Designing a minibinder against anthranilate synthase component II

The target, anthranilate synthase component II from Bacteroidales: MQAIGEAFGAKLLNLTQVHHGVCSDIRILMRDEPLFADLYPAFRAGRYHSWVVSRQDFPDCLEVTAEDYEEGQVMALRHRQYDVRGVQFHPESILTPSGKTIIANWLK

The starting binder, 72 residues long: GPSPLFAEFYAEDGEDENEEDSFYLTLFFKDEEVAEKAEEIFEELKKNGVKAKELAMKLLRQIIEYEAEKNN

A model of the two together, with the target as the first chain:
């Protein structure tokens, strides 16, 4: 199943080249978020200049778990009950030094 | 234990390299069926012309609805 992302675009788009991204300082908003274990209060991440999830009309069942320092844009979120997480930075980018930690935290 | 999954979802709206016109989201799942459904939802949204600005929230909402139905 790891190939789902590869089938849809990571490999097709081949956007692993980090010169399309911006390195950002990410503030962790939820200290108890398992995805970011051992990273509180902040880490650096590579962003691929995507549209971010808007706080406007934000579903009540989701909560924001991280934001960028400069603009406060949503950088991570989670479902309040289900085990689903989302991030708006590239965890496998060389611009995200803590990315292996984030993925390892998820696999625990 | 279960095989945790994550997937990257990417799309560009425009004809040029305007950074504001692209969408990128990595989702982390614990359930393979949810991950597969997320792929189907994403492809449908793209086929229907949903713009990058709206893709992330629409994808998330439909995944949440699917999980709610599955877990009831």
């Amino acid at each position: 199943m790891q190939a789902i992302g590869e089938a849809f675009g990571a490999k097709l788009l081949n956007l692993t080249q980090v010169h399309h991204g911006v390195c950002s300082d990410i503030r962790i908003l939820m200290r108890d978020e398992p995805l970011f274990a051992d990273l509180y209060p902040a880490f650096r991440a590579g962003r691929y200049h995507s549209w971010v999830v808007s706080r406007q009309d934000f579903p009540d069942c989701l909560e924001v778990t991280a934001e960028d320092y400069e603009e406060g844009q949503v950088m991570a979120l989670r479902h309040r009950q289900y085990d689903v997480r989302g991030v708006q930075f590239h965890p496998e980018s060389i611009l995200t030094p803590s990315g292996k930690t984030i993925i390892a935290n998820w696999l625990k | 234990g279960p095989s945790p999954l994550f997937a990257e979802f990417y799309a560009e709206d425009g004809e040029d390299e305007n950074e504001e016109d692209s969408f990128y989201l990595t989702l982390f799942f614990k359930d393979e069926e949810v991950a597969e459904k997320a792929e189907e939802i994403f492809e449908e949204l793209k086929k229907n012309g949903v713009k990058a600005k709206e893709l992330a929230m629409k994808l998330l909402r439909q995944i949440i609805e699917y999980e709610a139905e599955k877990n009831n």

The site centres on the target strand from Val84 to Val87, which pairs with the binder's second strand. The binder's first strand meets a target helix bearing Ile103, Trp106 and Leu107, while its second helix lies across target Trp51, Pro59 and Tyr82. All structures and binding effects here are computed, not measured.

Trial 1 makes A68E, which is predicted to be neutral for binding. On the binder's second helix, alanine only grazes target Tyr82, whereas the longer glutamate rests against it. The pose shifts without evident benefit, and the starting design stays.

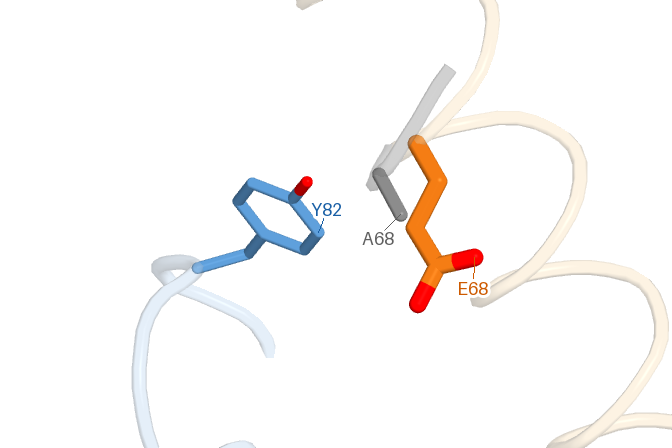
A68E beside target Tyr82, with the old side chain gray, the new one orange and target residues blue. The close-ups each come from a single predicted structure, whose polar contacts are dashed; the text goes by what most predictions agree on, which may be fewer bonds.

Trial 2 combines L5A and E67V. This variant is predicted to bind more avidly and becomes the best design so far. Binder residue 5, on the first strand, keeps its backbone hydrogen bond to target Trp106. On the second helix, valine replaces a charged side chain against target Tyr82 and may suit the ring better. The shifted pose also brings binder Phe29 onto target Val84. Neither mutation can be credited alone.

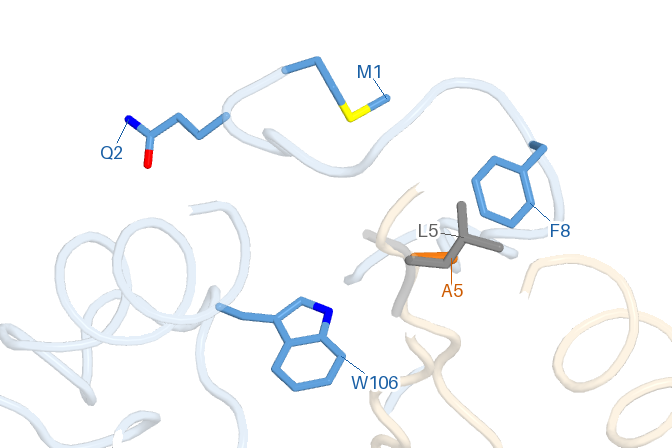
L5A with target Met1, Gln2, Phe8 and Trp106.

Trial 3 makes P4I and M57H. The expected effect on affinity is severely detrimental. Binder loop residue 4 leaves target Leu107, and helix residue 57 leaves target Val53 and Pro59, a nonpolar patch that plausibly prefers methionine. Hydrogen bonds to the target backbone at Trp51 and Asp57 also disappear.

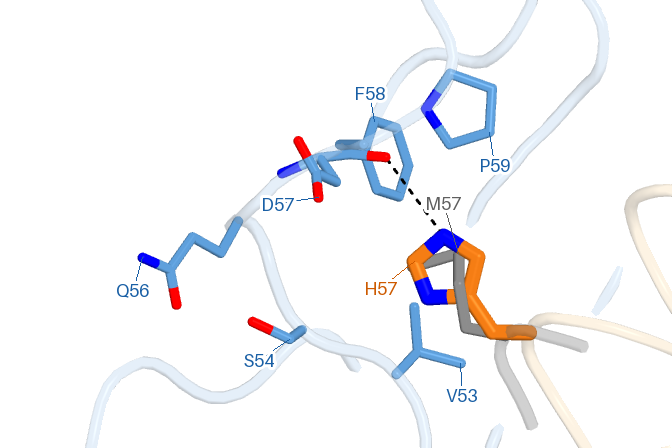
M57H with target Val53, Asp57 and Pro59.

Trial 4 makes E20I and K53Y, which together are predicted to harm binding. Isoleucine cannot reproduce the hydrogen bond from the binder's loop glutamate to target His19, and only brushes target Ser50. On the second helix, tyrosine loses the lysine's packing against target Trp51.

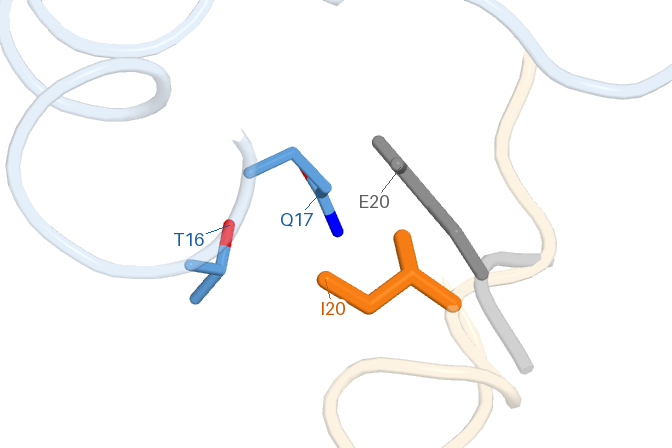
E20I near target Thr16 and Gln17, with the old binder laid onto the new pose.

Trial 5 pairs A5V with D31L. The variant is expected to bind less avidly than the best design so far. Binder residue 5 keeps its bond to target Trp106, and loop residue 31 has no lasting contact in either form. The cost may be indirect, since binder Lys30 loses its hydrogen bond to that tryptophan's backbone as the pose shifts.

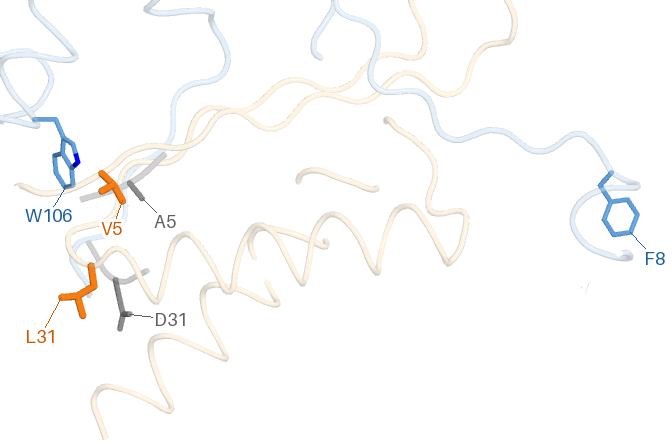
A5V and D31L with target Phe8 and Trp106.

Trial 6 makes F6I. The expected effect on affinity is beneficial, and the mutation is carried forward. Phenylalanine on the first strand contacts target Ile103; isoleucine contacts both Ile103 and Trp106, suggesting that a compact, branched side chain fits this helix better. In the new pose, binder Glu8 reaches target Leu15, while binder Ala5 gives up its backbone bond to target Trp106.

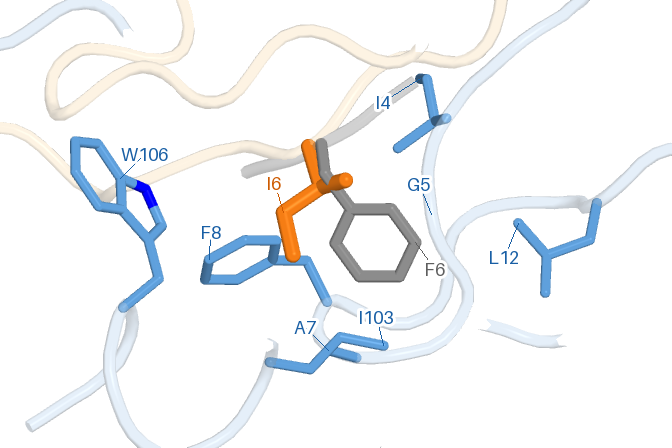
F6I with target Phe8, Ile103 and Trp106.

Trial 7 makes A5R and R61M, a pair modelled as detrimental to binding. Binder residue 5 remains at the fringe of the interface. On the second helix, methionine lies against target Pro59 and Cys61 but cannot donate arginine's hydrogen bond to the backbone of target Asp57. That loss, with reduced packing on target Leu15 and Val87, may outweigh new bonds to target Ser50.

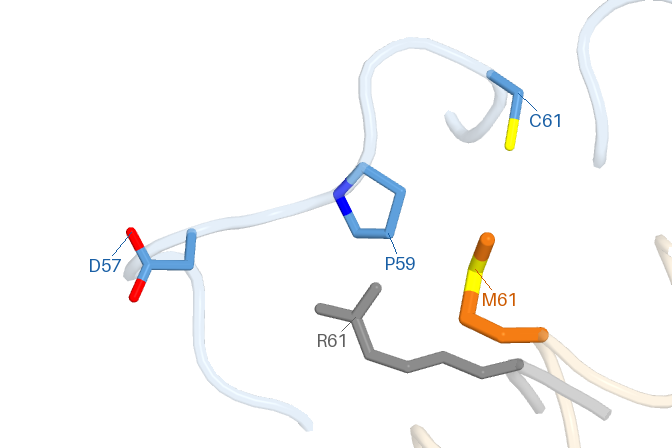
R61M with target Asp57, Pro59 and Cys61.

Trial 8 makes E43R and K53R. This variant is predicted to bind about as well as the best design so far and is not kept. Residue 43, on the binder's first helix, has no stable contact before or after. Binder residue 53 lets go of target Trp51, a loss perhaps offset by new hydrogen bonds to target Ser50 elsewhere.

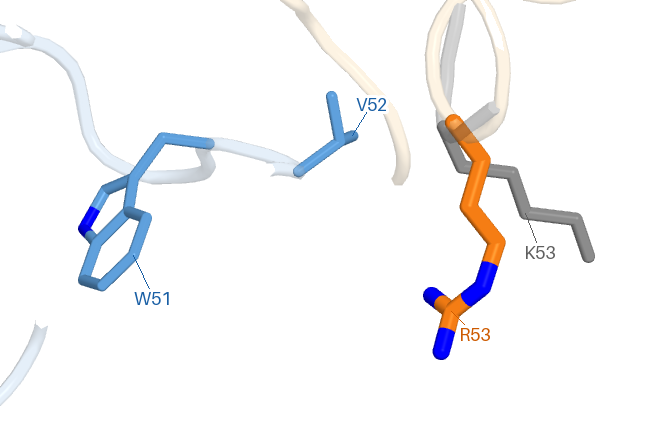
K53R with target Trp51 and Val52.

Trial 9 makes L25M and N71H. The computed effect on affinity is favorable, and both are kept. Methionine on the second strand meets target Gln88 as leucine does, and histidine on the second helix takes asparagine's place against target Tyr82. Some packing on target Phe89 and Val87 is lost, so the contacts do not explain the gain.

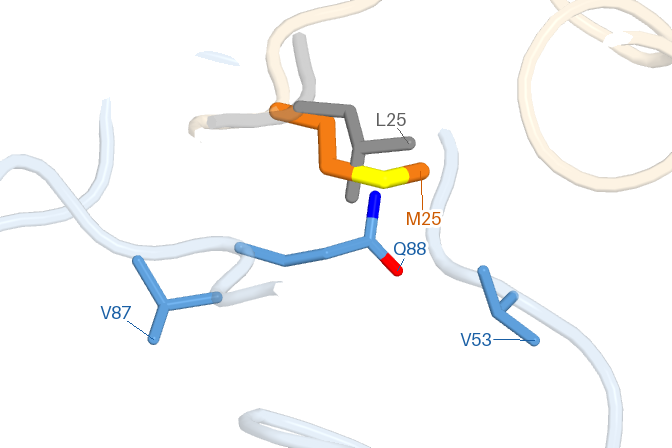
L25M with target Val53, Val87 and Gln88.

Trial 10 makes the reversion I6F, which is predicted to weaken binding. The ring keeps target Ile103 and Leu107 and adds Phe8, and binder Ala5 regains its backbone bond. However, binder Phe28 loses target Ile102, and binder Arg61 stops packing against target Pro59. The bulkier residue seems to disturb the fit elsewhere.

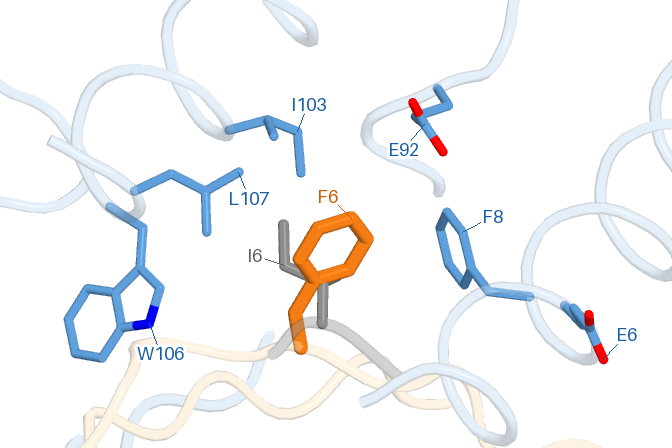
I6F with target Phe8, Ile103 and Leu107.

Trial 11 makes A56P. The variant is expected to match the best design so far and is set aside. Alanine on the second helix skims target Val53, while proline contacts target Trp51, Val52 and Val53. Proline tends to strain helices, which may cancel the added packing.

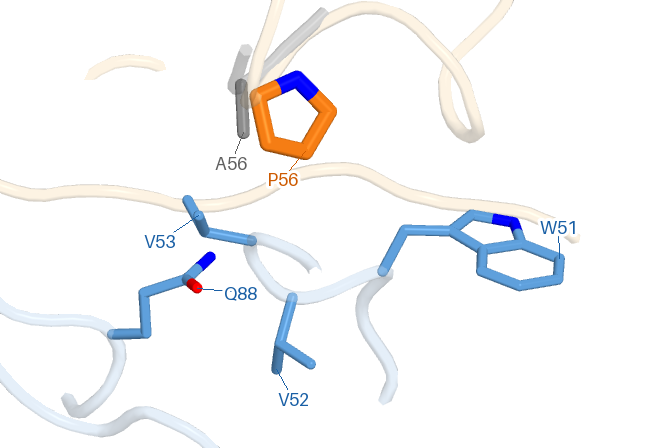
A56P with target Trp51, Val52 and Val53.

Trial 12 makes E20I and F23M. No effect on affinity is expected, and neither is kept. Binder loop residue 20 loses its backbone bond to target Trp51, and strand residue 23 trades one glancing contact for others. New packing elsewhere, on target Trp51, Phe89 and Trp106, may balance contacts lost at target Gln88.

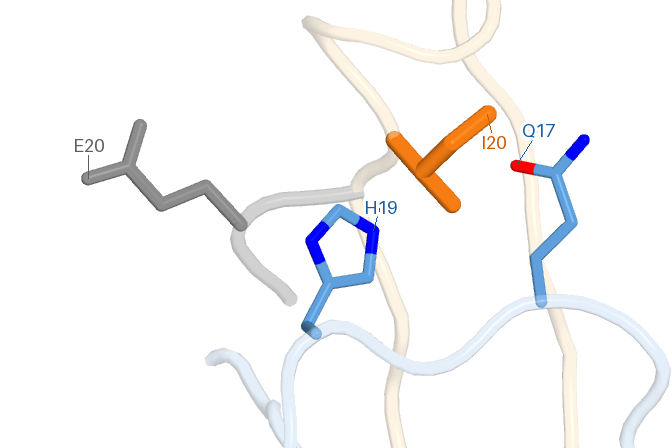
E20I near target Gln17 and His19, with the old binder laid onto the new pose.

Trial 13 combines I6F and A56P, which are predicted to be detrimental to binding. Proline again covers target Trp51 through Val53, while phenylalanine exchanges target Leu107 for Gly5. Binder Phe28 once more loses target Ile102. Since A56P alone appears neutral, phenylalanine is the probable cause.

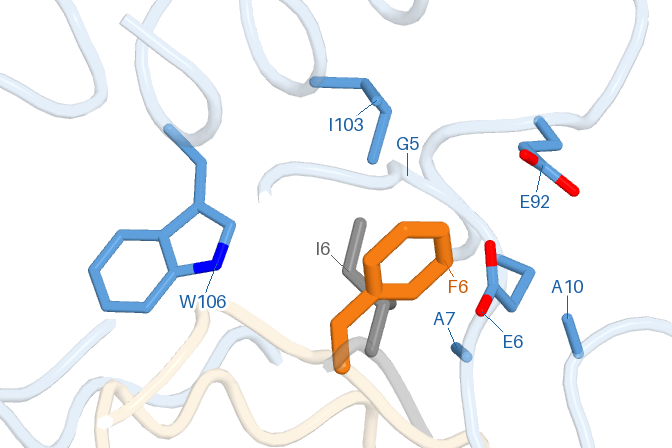
I6F with target Gly5, Ile103 and Trp106.

Trial 14 combines I6F and D21N. The variant is predicted to bind less avidly than the best design so far. Binder loop residue 21 only grazes target Trp51 either way. Phenylalanine retains target Ile103 and Leu107, but binder Phe28 and Arg61 lose the same packing as in trial 10.

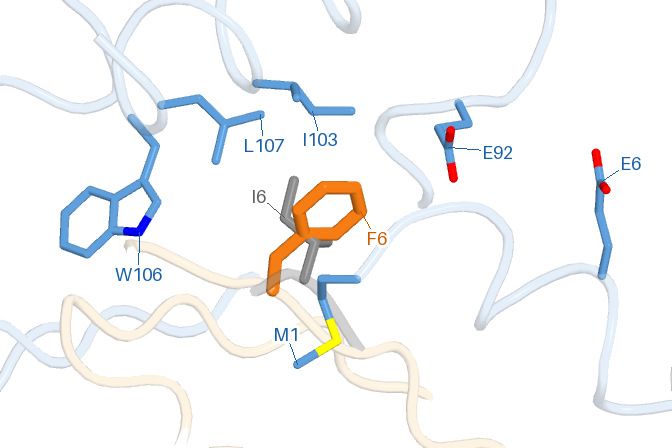
I6F with target Ile103, Trp106 and Leu107.

Trial 15 makes E39K and N72Q. No change in affinity is expected, and both are dropped. Neither position, on the binder's first helix or at its terminus, holds the target before or after, which may be why even a charge reversal is tolerated.

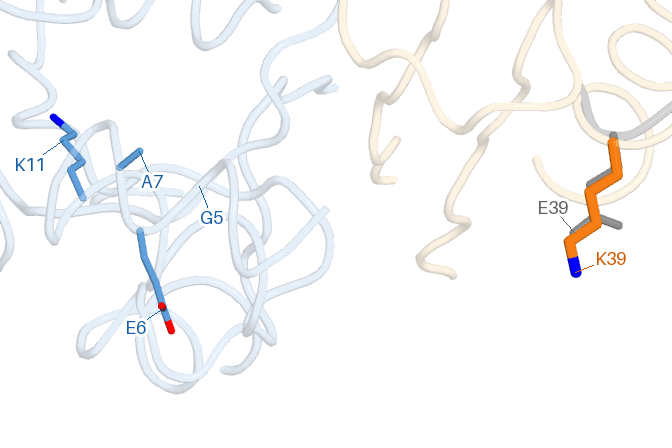
E39K with target Glu6 and Lys11.

Trial 16 makes P4A and A52R, a pair predicted to impair binding. Binder residue 4 gives up target Leu107 for a backbone hydrogen bond to target Lys11, while helix residue 52 still hardly reaches target Trp51. Binder Phe28 loses target Ile102 as well, so new hydrogen bonding apparently fails to replace nonpolar packing.

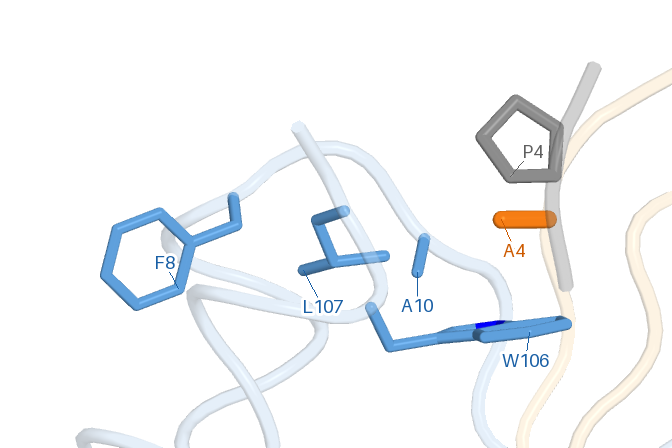
P4A with target Phe8, Trp106 and Leu107.

Trial 17 makes D21N alone. The variant is expected to bind about as well as the best design so far, which stays. Charged or not, this loop residue scarcely meets target Trp51. The result points to I6F as the liability in trial 14.

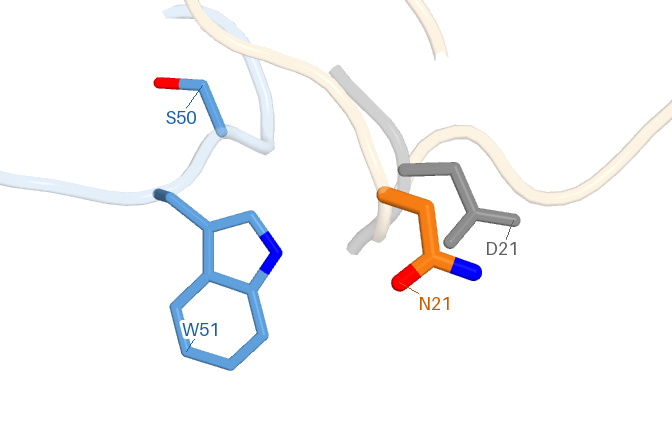
D21N with target Ser50 and Trp51.

The best design overall carries L5A, F6I, L25M, E67V and N71H. Its interface is modelled with confidence, and it is predicted to bind far better than the start.

Its sequence: GPSPAIAEFYAEDGEDENEEDSFYMTLFFKDEEVAEKAEEIFEELKKNGVKAKELAMKLLRQIIEYVAEKHN

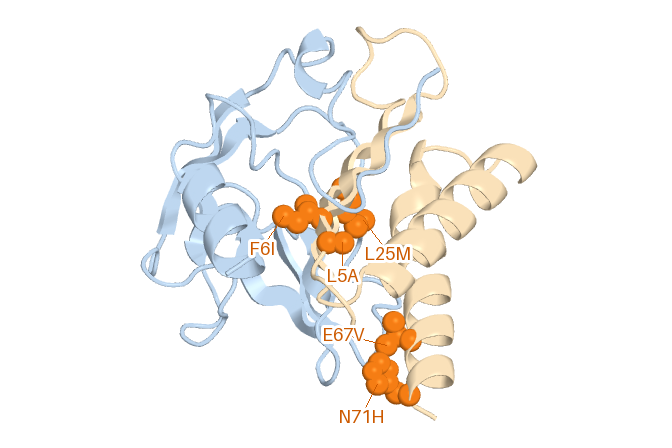
The final complex, with the target pale blue, the binder pale orange and side chains that differ from the start as orange spheres.

The predictions favor a binder whose second strand bonds through its backbone, at Ser22, Tyr24, Thr26 and Phe28, to target Trp51, Gln88, Val87 and Arg85, with the ring of binder Phe28 seated among target Leu35, Ile102 and Trp106. The clearest side-chain preference is isoleucine over phenylalanine at binder position 6, against target Ile103.

Paired mutations give less certain support to binder Pro4 against target Leu107, a small residue at position 5, and methionines at 25 and 57 against target Gln88 and Pro59. They likewise favor a hydrogen bond donor at binder position 61 for target Asp57, and binder Val67 and His71 around target Tyr82. The predictions discourage changes that pull binder Phe28 from target Ile102 or uncover target Pro59, and they offer little for extra contacts at the edges of the site.